Q: What is the target, and where is its site?

A: It is a nuclear transport factor 2 family protein from Streptomyces. The site lies mostly on strands and mixes aromatic, aliphatic and charged side chains. All structures and binding outcomes here are computed, not measured.

Q: Here is the target: MRKNIGEMATRCLRHIEAYDFGEVRAMCTETATVWHNDGKGGQTIGEKQERLRPLAGTAASLRFDGARQFRSAHEVLQRHVLRPGRPDGARSEVHAAKHFRFGRYLINRMEDYSCEVGPV

And here is the starting minibinder, 76 residues long: MDKEELWEFILDGFSDSKRRALIFLLVYLDARLSGGEKYRSKVISEIKELFESSDDDFDEEVKKIIKKYIELIKER

Here is the predicted structure of the unmutated complex.
């Protein structure tokens, strides 16, 4: 289970990079939730995809760089960096982590952490 | 212990609330310290002040791990 879930987390992130929301949902349980450290609490996968839909419409590039994975029995924690392209031409550097919890062979929860590198 | 071992330790060793706090603080430190060495002492001081406030919101396990991580990113 542990080895296979690492490959599953990687595959999920490749789908996210492609804005392939149907494939991401197919990897998740029907009741799967997503949480982000922005204080808004948990949300369903569908609610998260609606928040991401405008980015797909802009064709903004998304790539998870420098990935390192840490695994336990039913969980994967991936540490990575994002460099999102914005419609106004600016680029950001965002340090992030994504924590996956698996139920059997599907993702049951994702928890996202991010902090943008800025001038200060 | 190196930084990778610390991340593995965090995944396996803590309740959800402690793990979330630790992951966020490590991501925050990585992001803030990637802006250059001139900000390092300022960020470290900010974390120390946060931990020393009269209304301490972090338990000792969280503080110990964050202090360890800061040592791992210190230059010799």
């Amino acid at each position: 289970m542990r080895k296979n879930i690492g490959e599953m987390a990687t595959r999920c992130l490749r789908h996210i990079e492609a804005y392939d929301f149907g494939e991401v949902r197919a990897m998740c349980t029907e009741t799967a939730t997503v949480w982000h450290n922005d204080g808004k609490g948990g949300q369903t996968i569908g609610e998260k995809q609606e928040r991401l839909r405008p980015l797909a419409g802009t064709a903004a590039s998304l790539r998870f760089d420098g990935a390192r994975q840490f695994r336990s029995a039913h969980e994967v924690l991936q540490r990575h960096v994002l460099r999102p392209g914005r419609p106004d031409g600016a680029r950001s550097e965002v340090h992030a982590a994504k924590h996956f919890r698996f139920g059997r062979y599907l993702i049951n929860r994702m928890e996202d952490y991010s902090c943008e590198v800025g001038p200060v | 212990m190196d930084k990778e071992e610390l991340w593995e330790f965090i995944l396996d060793g803590f309740s959800d609330s402690k793990r979330r706090a630790l992951i966020f603080l490590l991501v925050y430190l990585d992001a803030r310290l990637s802006g250059g060495e001139k900000y390092r002492s300022k960020v470290i001081s900010e974390i120390k002040e946060l931990f020393e406030s009269s209304d301490d919101d972090f338990d000792e396990e969280v503080k110990k791990i964050i202090k360890k991580y800061i040592e791992l990113i210190k230059e010799r």

In round one, how does the binder variant L11N+F24Y+V27K compare with the start?

A: It is predicted to bind far more weakly. Originally, L11 in helix 1 rests against target F70, R71, S72 and L77. In helix 2, F24 meets target N37 and Y113, and V27 meets H95, A96 and S114. The variant cannot be placed reliably. Making hydrophobic contacts polar may be costly, but no swap is isolated.

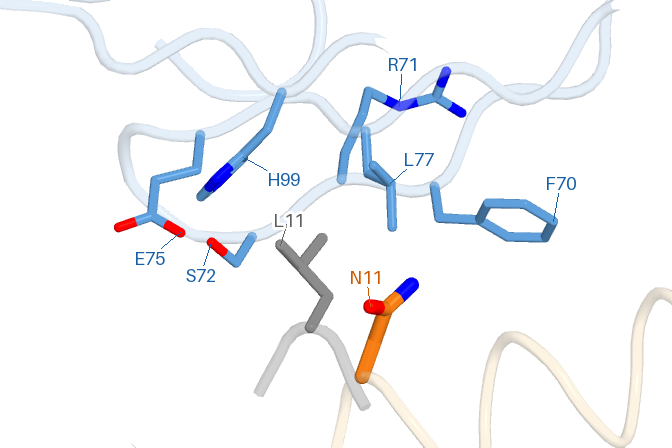
L11N overlaid on the earlier pose near target F70, R71, S72 and L77, with the old side chain gray, the new one orange and target residues blue. The close-ups each come from a single predicted structure, whose polar contacts are dashed; the text counts only contacts that most of the models share.

Q: True or false: L11N+D16Y+Y28R would favor binding.

A: False; predicted binding falls. N11 hydrogen-bonds to target F70's backbone and keeps L77, but leaves R71 and S72. In helix 2, Y16 trades a salt bridge with target R101 for a hydrogen bond to E111, and R28 leans on target C115. Any of these swaps could contribute.

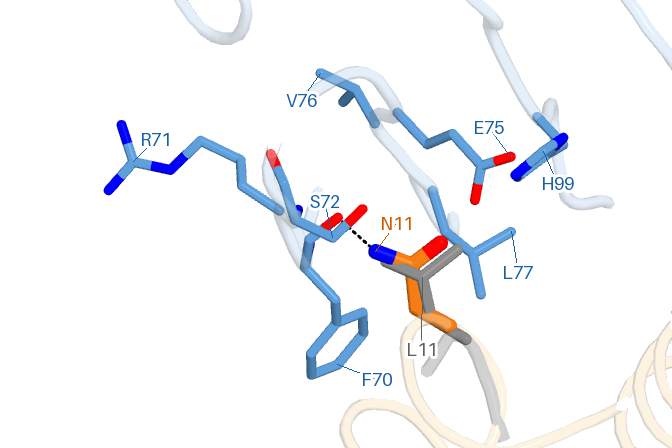
L11N beside target F70, R71, S72 and L77.

Q: Would K48E raise or lower binding?

A: Neither; predicted binding stays about the same. This helix 3 position makes no lasting target contact with either charge, which probably explains the indifference.

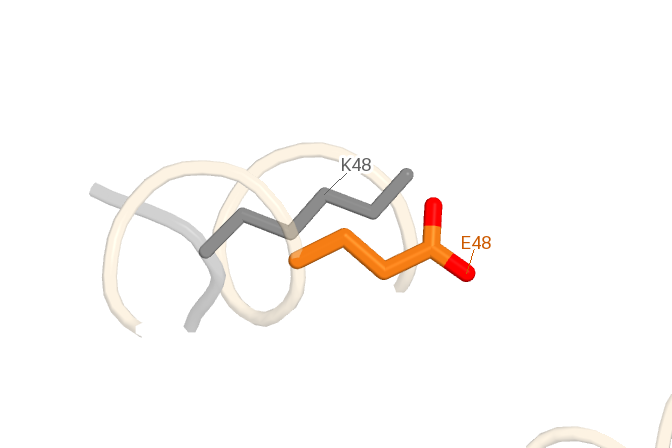
K48E, with no target residue near enough to draw.

Q: How does D30E affect the thermodynamic favorability of binding?

A: It is essentially unaffected in the prediction. This helix 2 residue keeps its salt bridge to target R79 but loses H95, while binder V27 loses target S114. Retaining the charge may be enough. The start remains the running best.

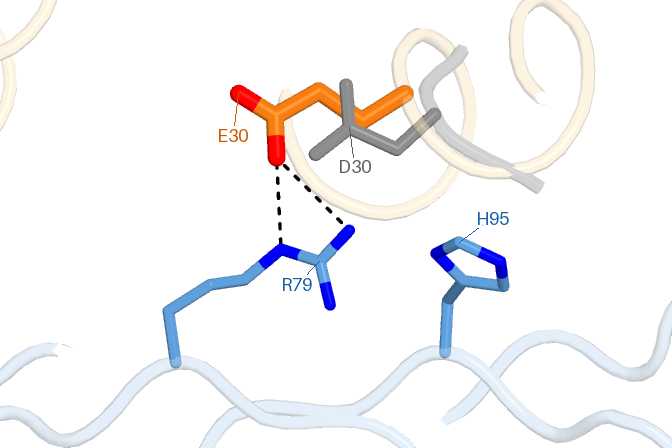
D30E beside target R79 and H95.

Q: Should I prioritize W7L?

A: No; predicted binding falls sharply. W7, in helix 1, lies across target F70, L77 and R79, and the leucine variant finds no dependable placement. Leucine is probably too small to replace that broad ring.

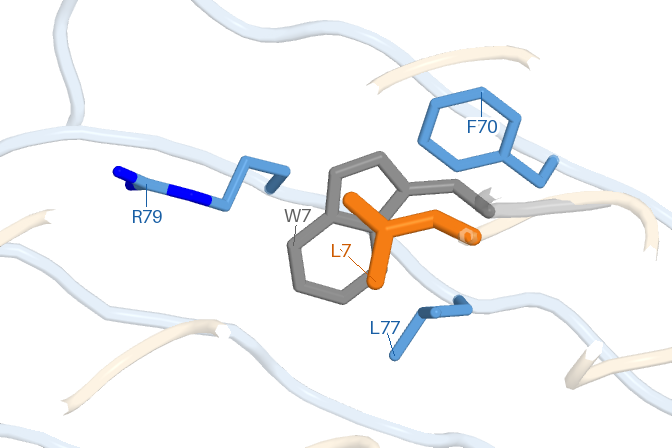
W7L with target F70, L77 and R79.

Q: How does E4W+R20Y+Y28L bind compared with the running best?

A: Far more weakly, as modelled, and the binder shifts. In helix 1, W4 reaches target R79 but forfeits the R68 salt bridge. In helix 2, Y20 loses target W35 and replaces the E111 salt bridge with a hydrogen bond. Position 28 still only grazes target C115. The lost charge pairs are plausible causes, though their effects cannot be separated.

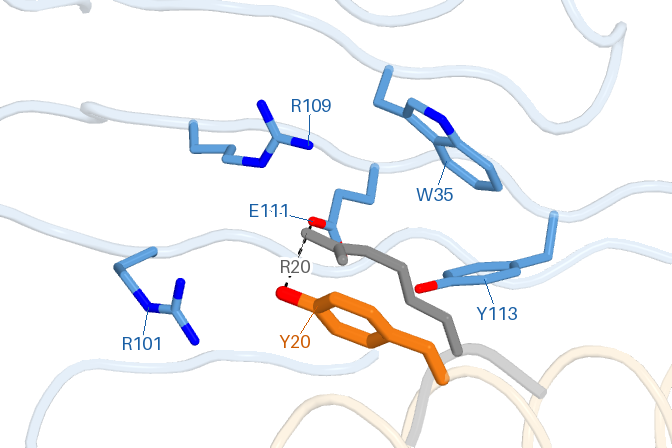
R20Y among target W35, R109, E111 and Y113.

Q: True or false: R19W+D30L+R32K would favor binding.

A: False; it is predicted to disfavor binding strongly. Beforehand, these helix 2 residues touch the target at H99 (R19), R79 and H95 (D30), and V120 (R32). No reliable arrangement emerges afterward. Losing the salt bridge to target R79 may be part of the reason.

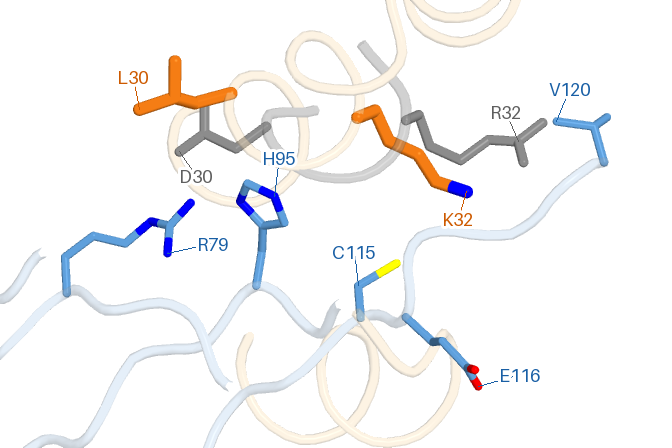
D30L+R32K overlaid on the earlier pose, near target R79, H95 and V120.

Q: Would I23L raise or lower binding?

A: Lower it greatly, the prediction says. Both side chains touch target L77 and Y113 from helix 2, and binder V27 even gains Y113, so the contacts do not explain the drop. Leucine branches farther from the backbone, and that shape may fit less well.

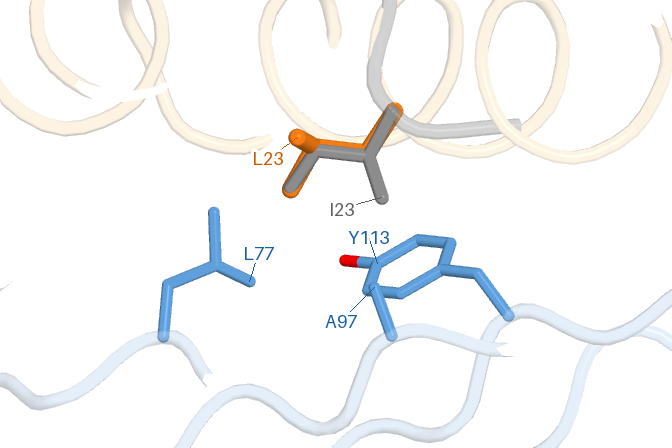
I23L beside target L77, A97 and Y113.

Q: What does S34I do to the favorability of binding?

A: Computed favorability drops steeply. S34, in helix 2, only brushes target E93, H95 and V117, whereas isoleucine presses against the latter two. Binder Y28 gains target C115, while binder E4 loses target F70. A bulky nonpolar group may suit this partly polar spot poorly.

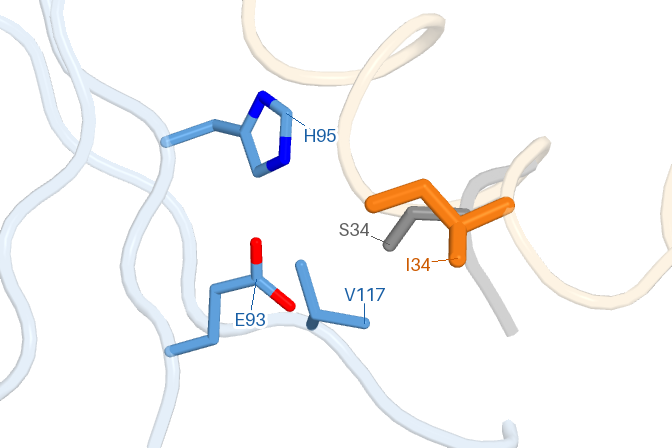
S34I with target E93, H95 and V117.

Q: Is E4I worth prioritizing?

A: No; expected binding falls. Isoleucine still touches target R68 but loses the salt bridge and the contact with F70. A new bridge from binder R19 to target E75 apparently does not compensate.

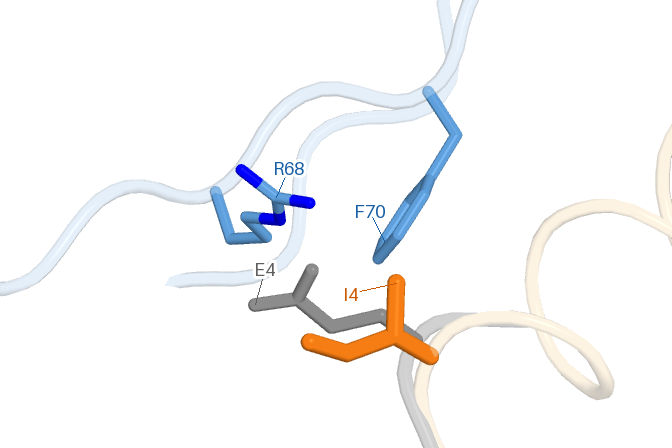
E4I beside target R68 and F70.

Q: How does the R32Y variant bind compared with the running best?

A: More weakly, by prediction. R32 rests against target V120, while tyrosine finds no stable partner. That loss may outweigh the gains elsewhere, where binder D16, Y28 and S34 pick up target R109, C115 and H95, respectively.

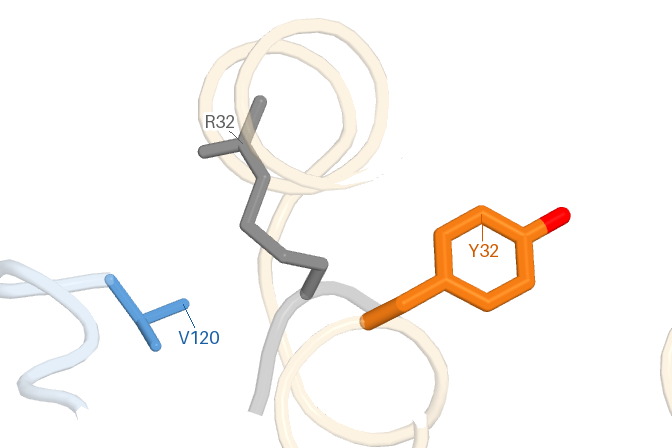
R32Y near target V120.

Q: True or false: I23V would favor binding.

A: False; modelled binding is about unchanged. Valine keeps target Y113 and lets go of L77. Like isoleucine, and unlike leucine, it branches at the beta carbon, suggesting that shape matters more here than reach.

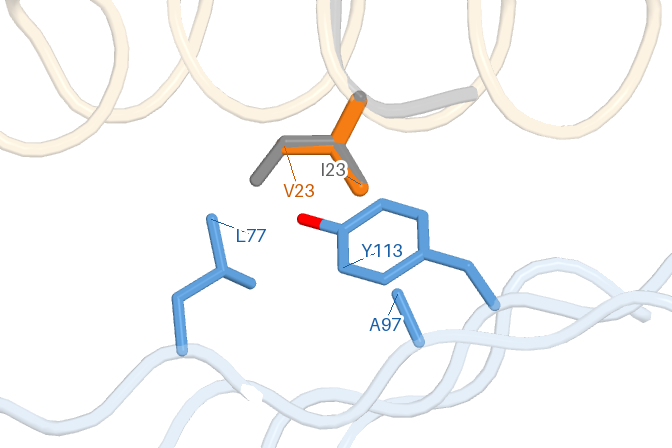
I23V with target L77, A97 and Y113.

Q: Would D30F be expected to raise or lower binding?

A: Lower it, most likely by a lot. Phenylalanine cannot form the salt bridge to target R79, and the binder has no trustworthy placement. Given the tolerated glutamate, this suggests that position 30 needs an acid.

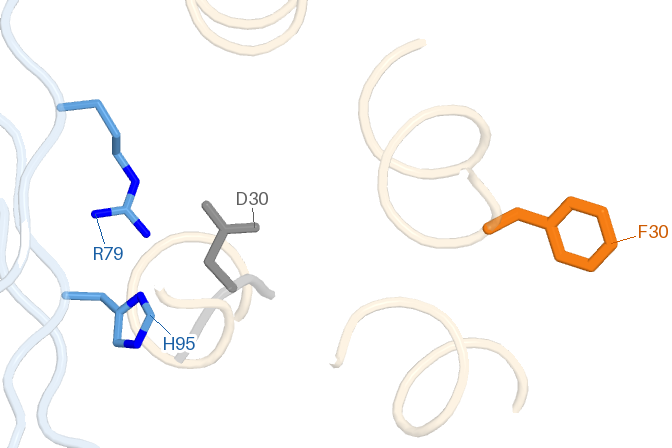
D30F overlaid on the earlier pose, beside target R79 and H95.

Q: How is the favorability of binding affected by D16Y alone?

A: It goes down in the prediction. Tyrosine again exchanges the salt bridge with target R101 for packing and a hydrogen bond at E111, while binder R19 pairs with target E75. An acid probably suits the nearby target arginines better. The start is still the running best.

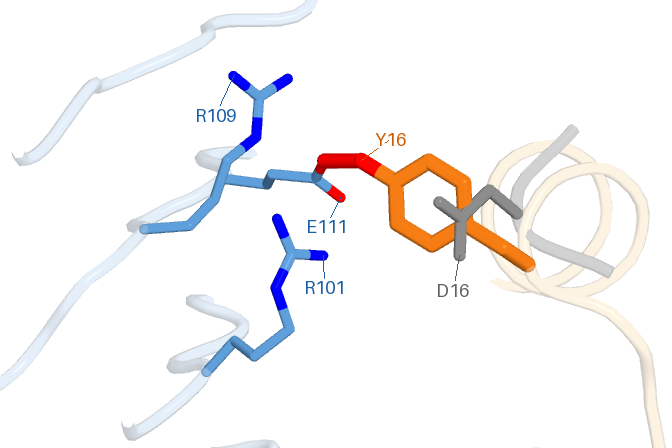
D16Y among target R101, R109 and E111.

Q: Should I prioritize D12E+F24T+R32Y?

A: Yes; predicted binding rises, and this becomes the running best. In helix 1, the longer E12 settles against target S72, which D12 only skimmed. T24 keeps target N37 but releases Y113, and Y32 loses target V120. Binder D16 gains a bridge to target R109, although like charges approach: binder D16 with target E111, and binder R19 with target R109. Since R32Y alone is unfavorable, the benefit probably involves one or both of the other swaps.

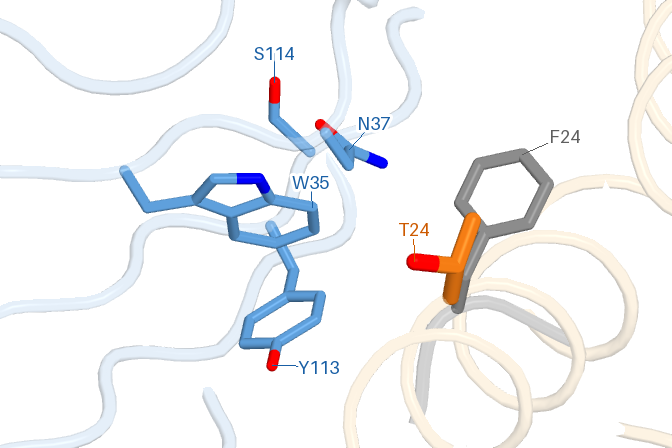
F24T near target W35, N37, Y113 and S114.

Q: With those swaps carried forward, how does F58Y compare?

A: It is predicted to bind more weakly. Neither ring at this loop position holds a target contact. Binder W7 gains target A97, but binder E4, T24 and Y39 lose target F70, N37 and G118, respectively. The added hydroxyl may act indirectly, through the binder's own packing.

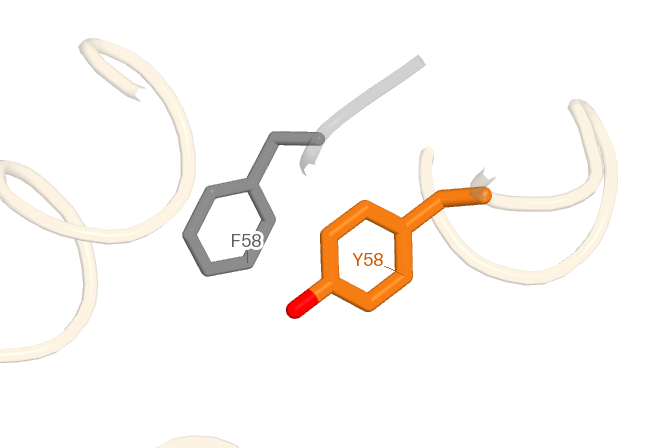
F58Y, with the old binder overlaid on the new pose and no target residue near enough to draw.

Q: True or false: relative to the running best, E4D+T24E+L29A would favor binding.

A: False; computed binding is much weaker. D4 retains the bridge to target R68, E24 hydrogen-bonds to target N37 and touches Y113, and position 29 in helix 2 has no steady partner either way. In helix 3, however, Y39 loses target V117 and G118, and K42 loses its hydrogen bond to target E116's backbone. That loosening may explain the round, but cannot be pinned on one swap.

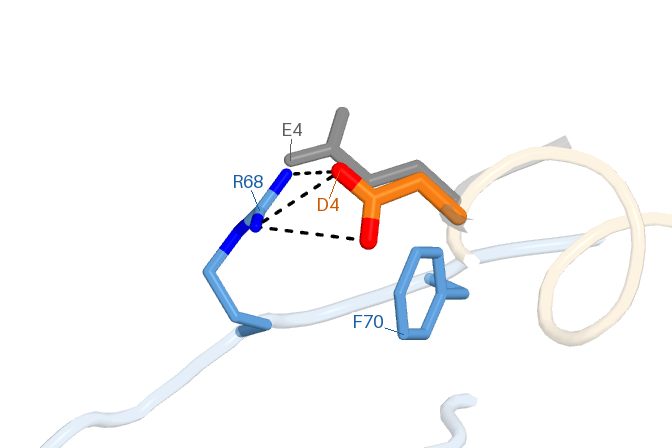
E4D beside target R68 and F70.

Q: Would R19Y raise or lower binding?

A: It is expected to lower it substantially. In the running best, R19 lies against target H99 and forms a salt bridge with E111. Tyrosine keeps neither, and binder D16 loses its bridge to target R109. Helix 1 gains bridges to target R68 and R79 but sheds some packing, so R19 may help seat both helices.

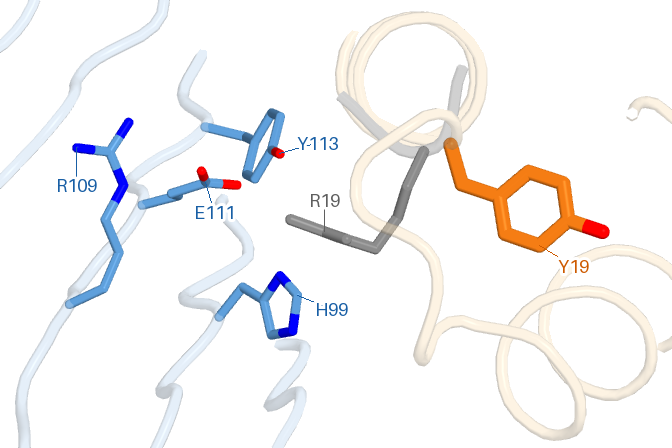
R19Y among target H99, R109, E111 and Y113.

Q: How does E8Q affect the thermodynamic favorability of binding?

A: It goes up, as modelled, and the swap is kept. This helix 1 residue still rests on target F70 and adds a hydrogen bond to the backbone of R71. Glutamine's amide can donate a hydrogen bond where charged glutamate cannot, which plausibly explains the gain.

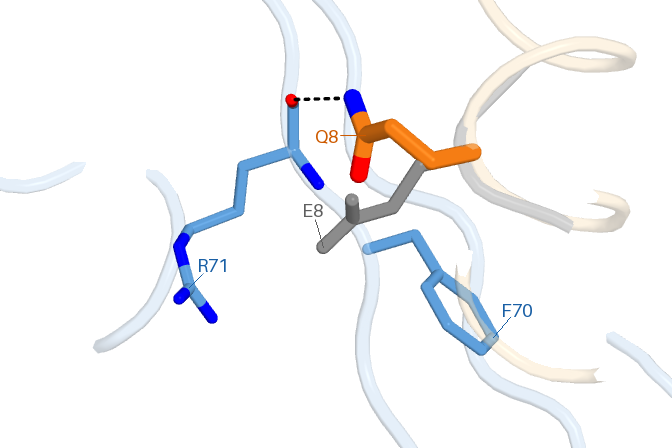
E8Q beside target F70 and R71.

Q: Which design is best overall?

A: The one carrying E8Q+D12E+F24T+R32Y, which has a confidently modelled interface and is predicted to bind far better than the start. Its sequence is: MDKEELWQFILEGFSDSKRRALITLLVYLDAYLSGGEKYRSKVISEIKELFESSDDDFDEEVKKIIKKYIELIKER

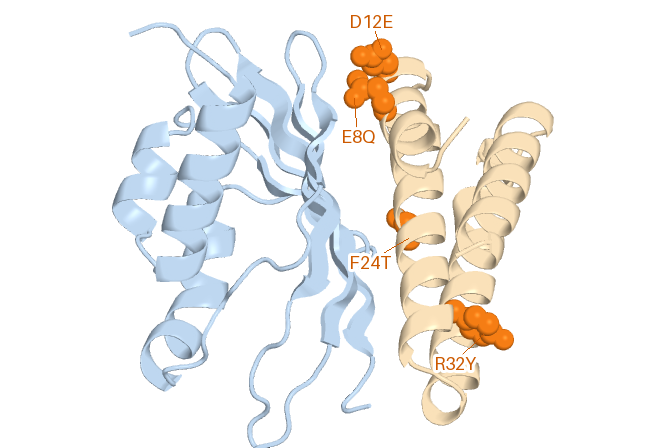
The whole final complex, with the target pale blue, the binder pale orange and side chains that differ from the start as orange spheres.

Q: So what does this target want from a binder?

A: On helix 1, the predictions favor a broad aromatic at 7 and probably a hydrophobic residue at 11, both against target F70 and L77. They also favor an acid at 4 for target R68 and an amide at 8 for the backbone of target R71.

On helix 2, they favor acids at 16 and 30, facing target R109 and R79, arginine at 19 and probably 20 near target E111, and a beta-branched side chain at 23 against target Y113. Small, polar S34 ends up hydrogen-bonded to target E93 and H95. Binder E12 and T24 are supported only as part of a combination. Helix 3's hold on target E116 through P119, by way of Y39 and K42, also looks worth preserving.

The predictions argue against shrinking binder W7, replacing salt-bridging residues with hydrophobic or aromatic ones, and placing leucine at 23, isoleucine at 34 or tyrosine at 58.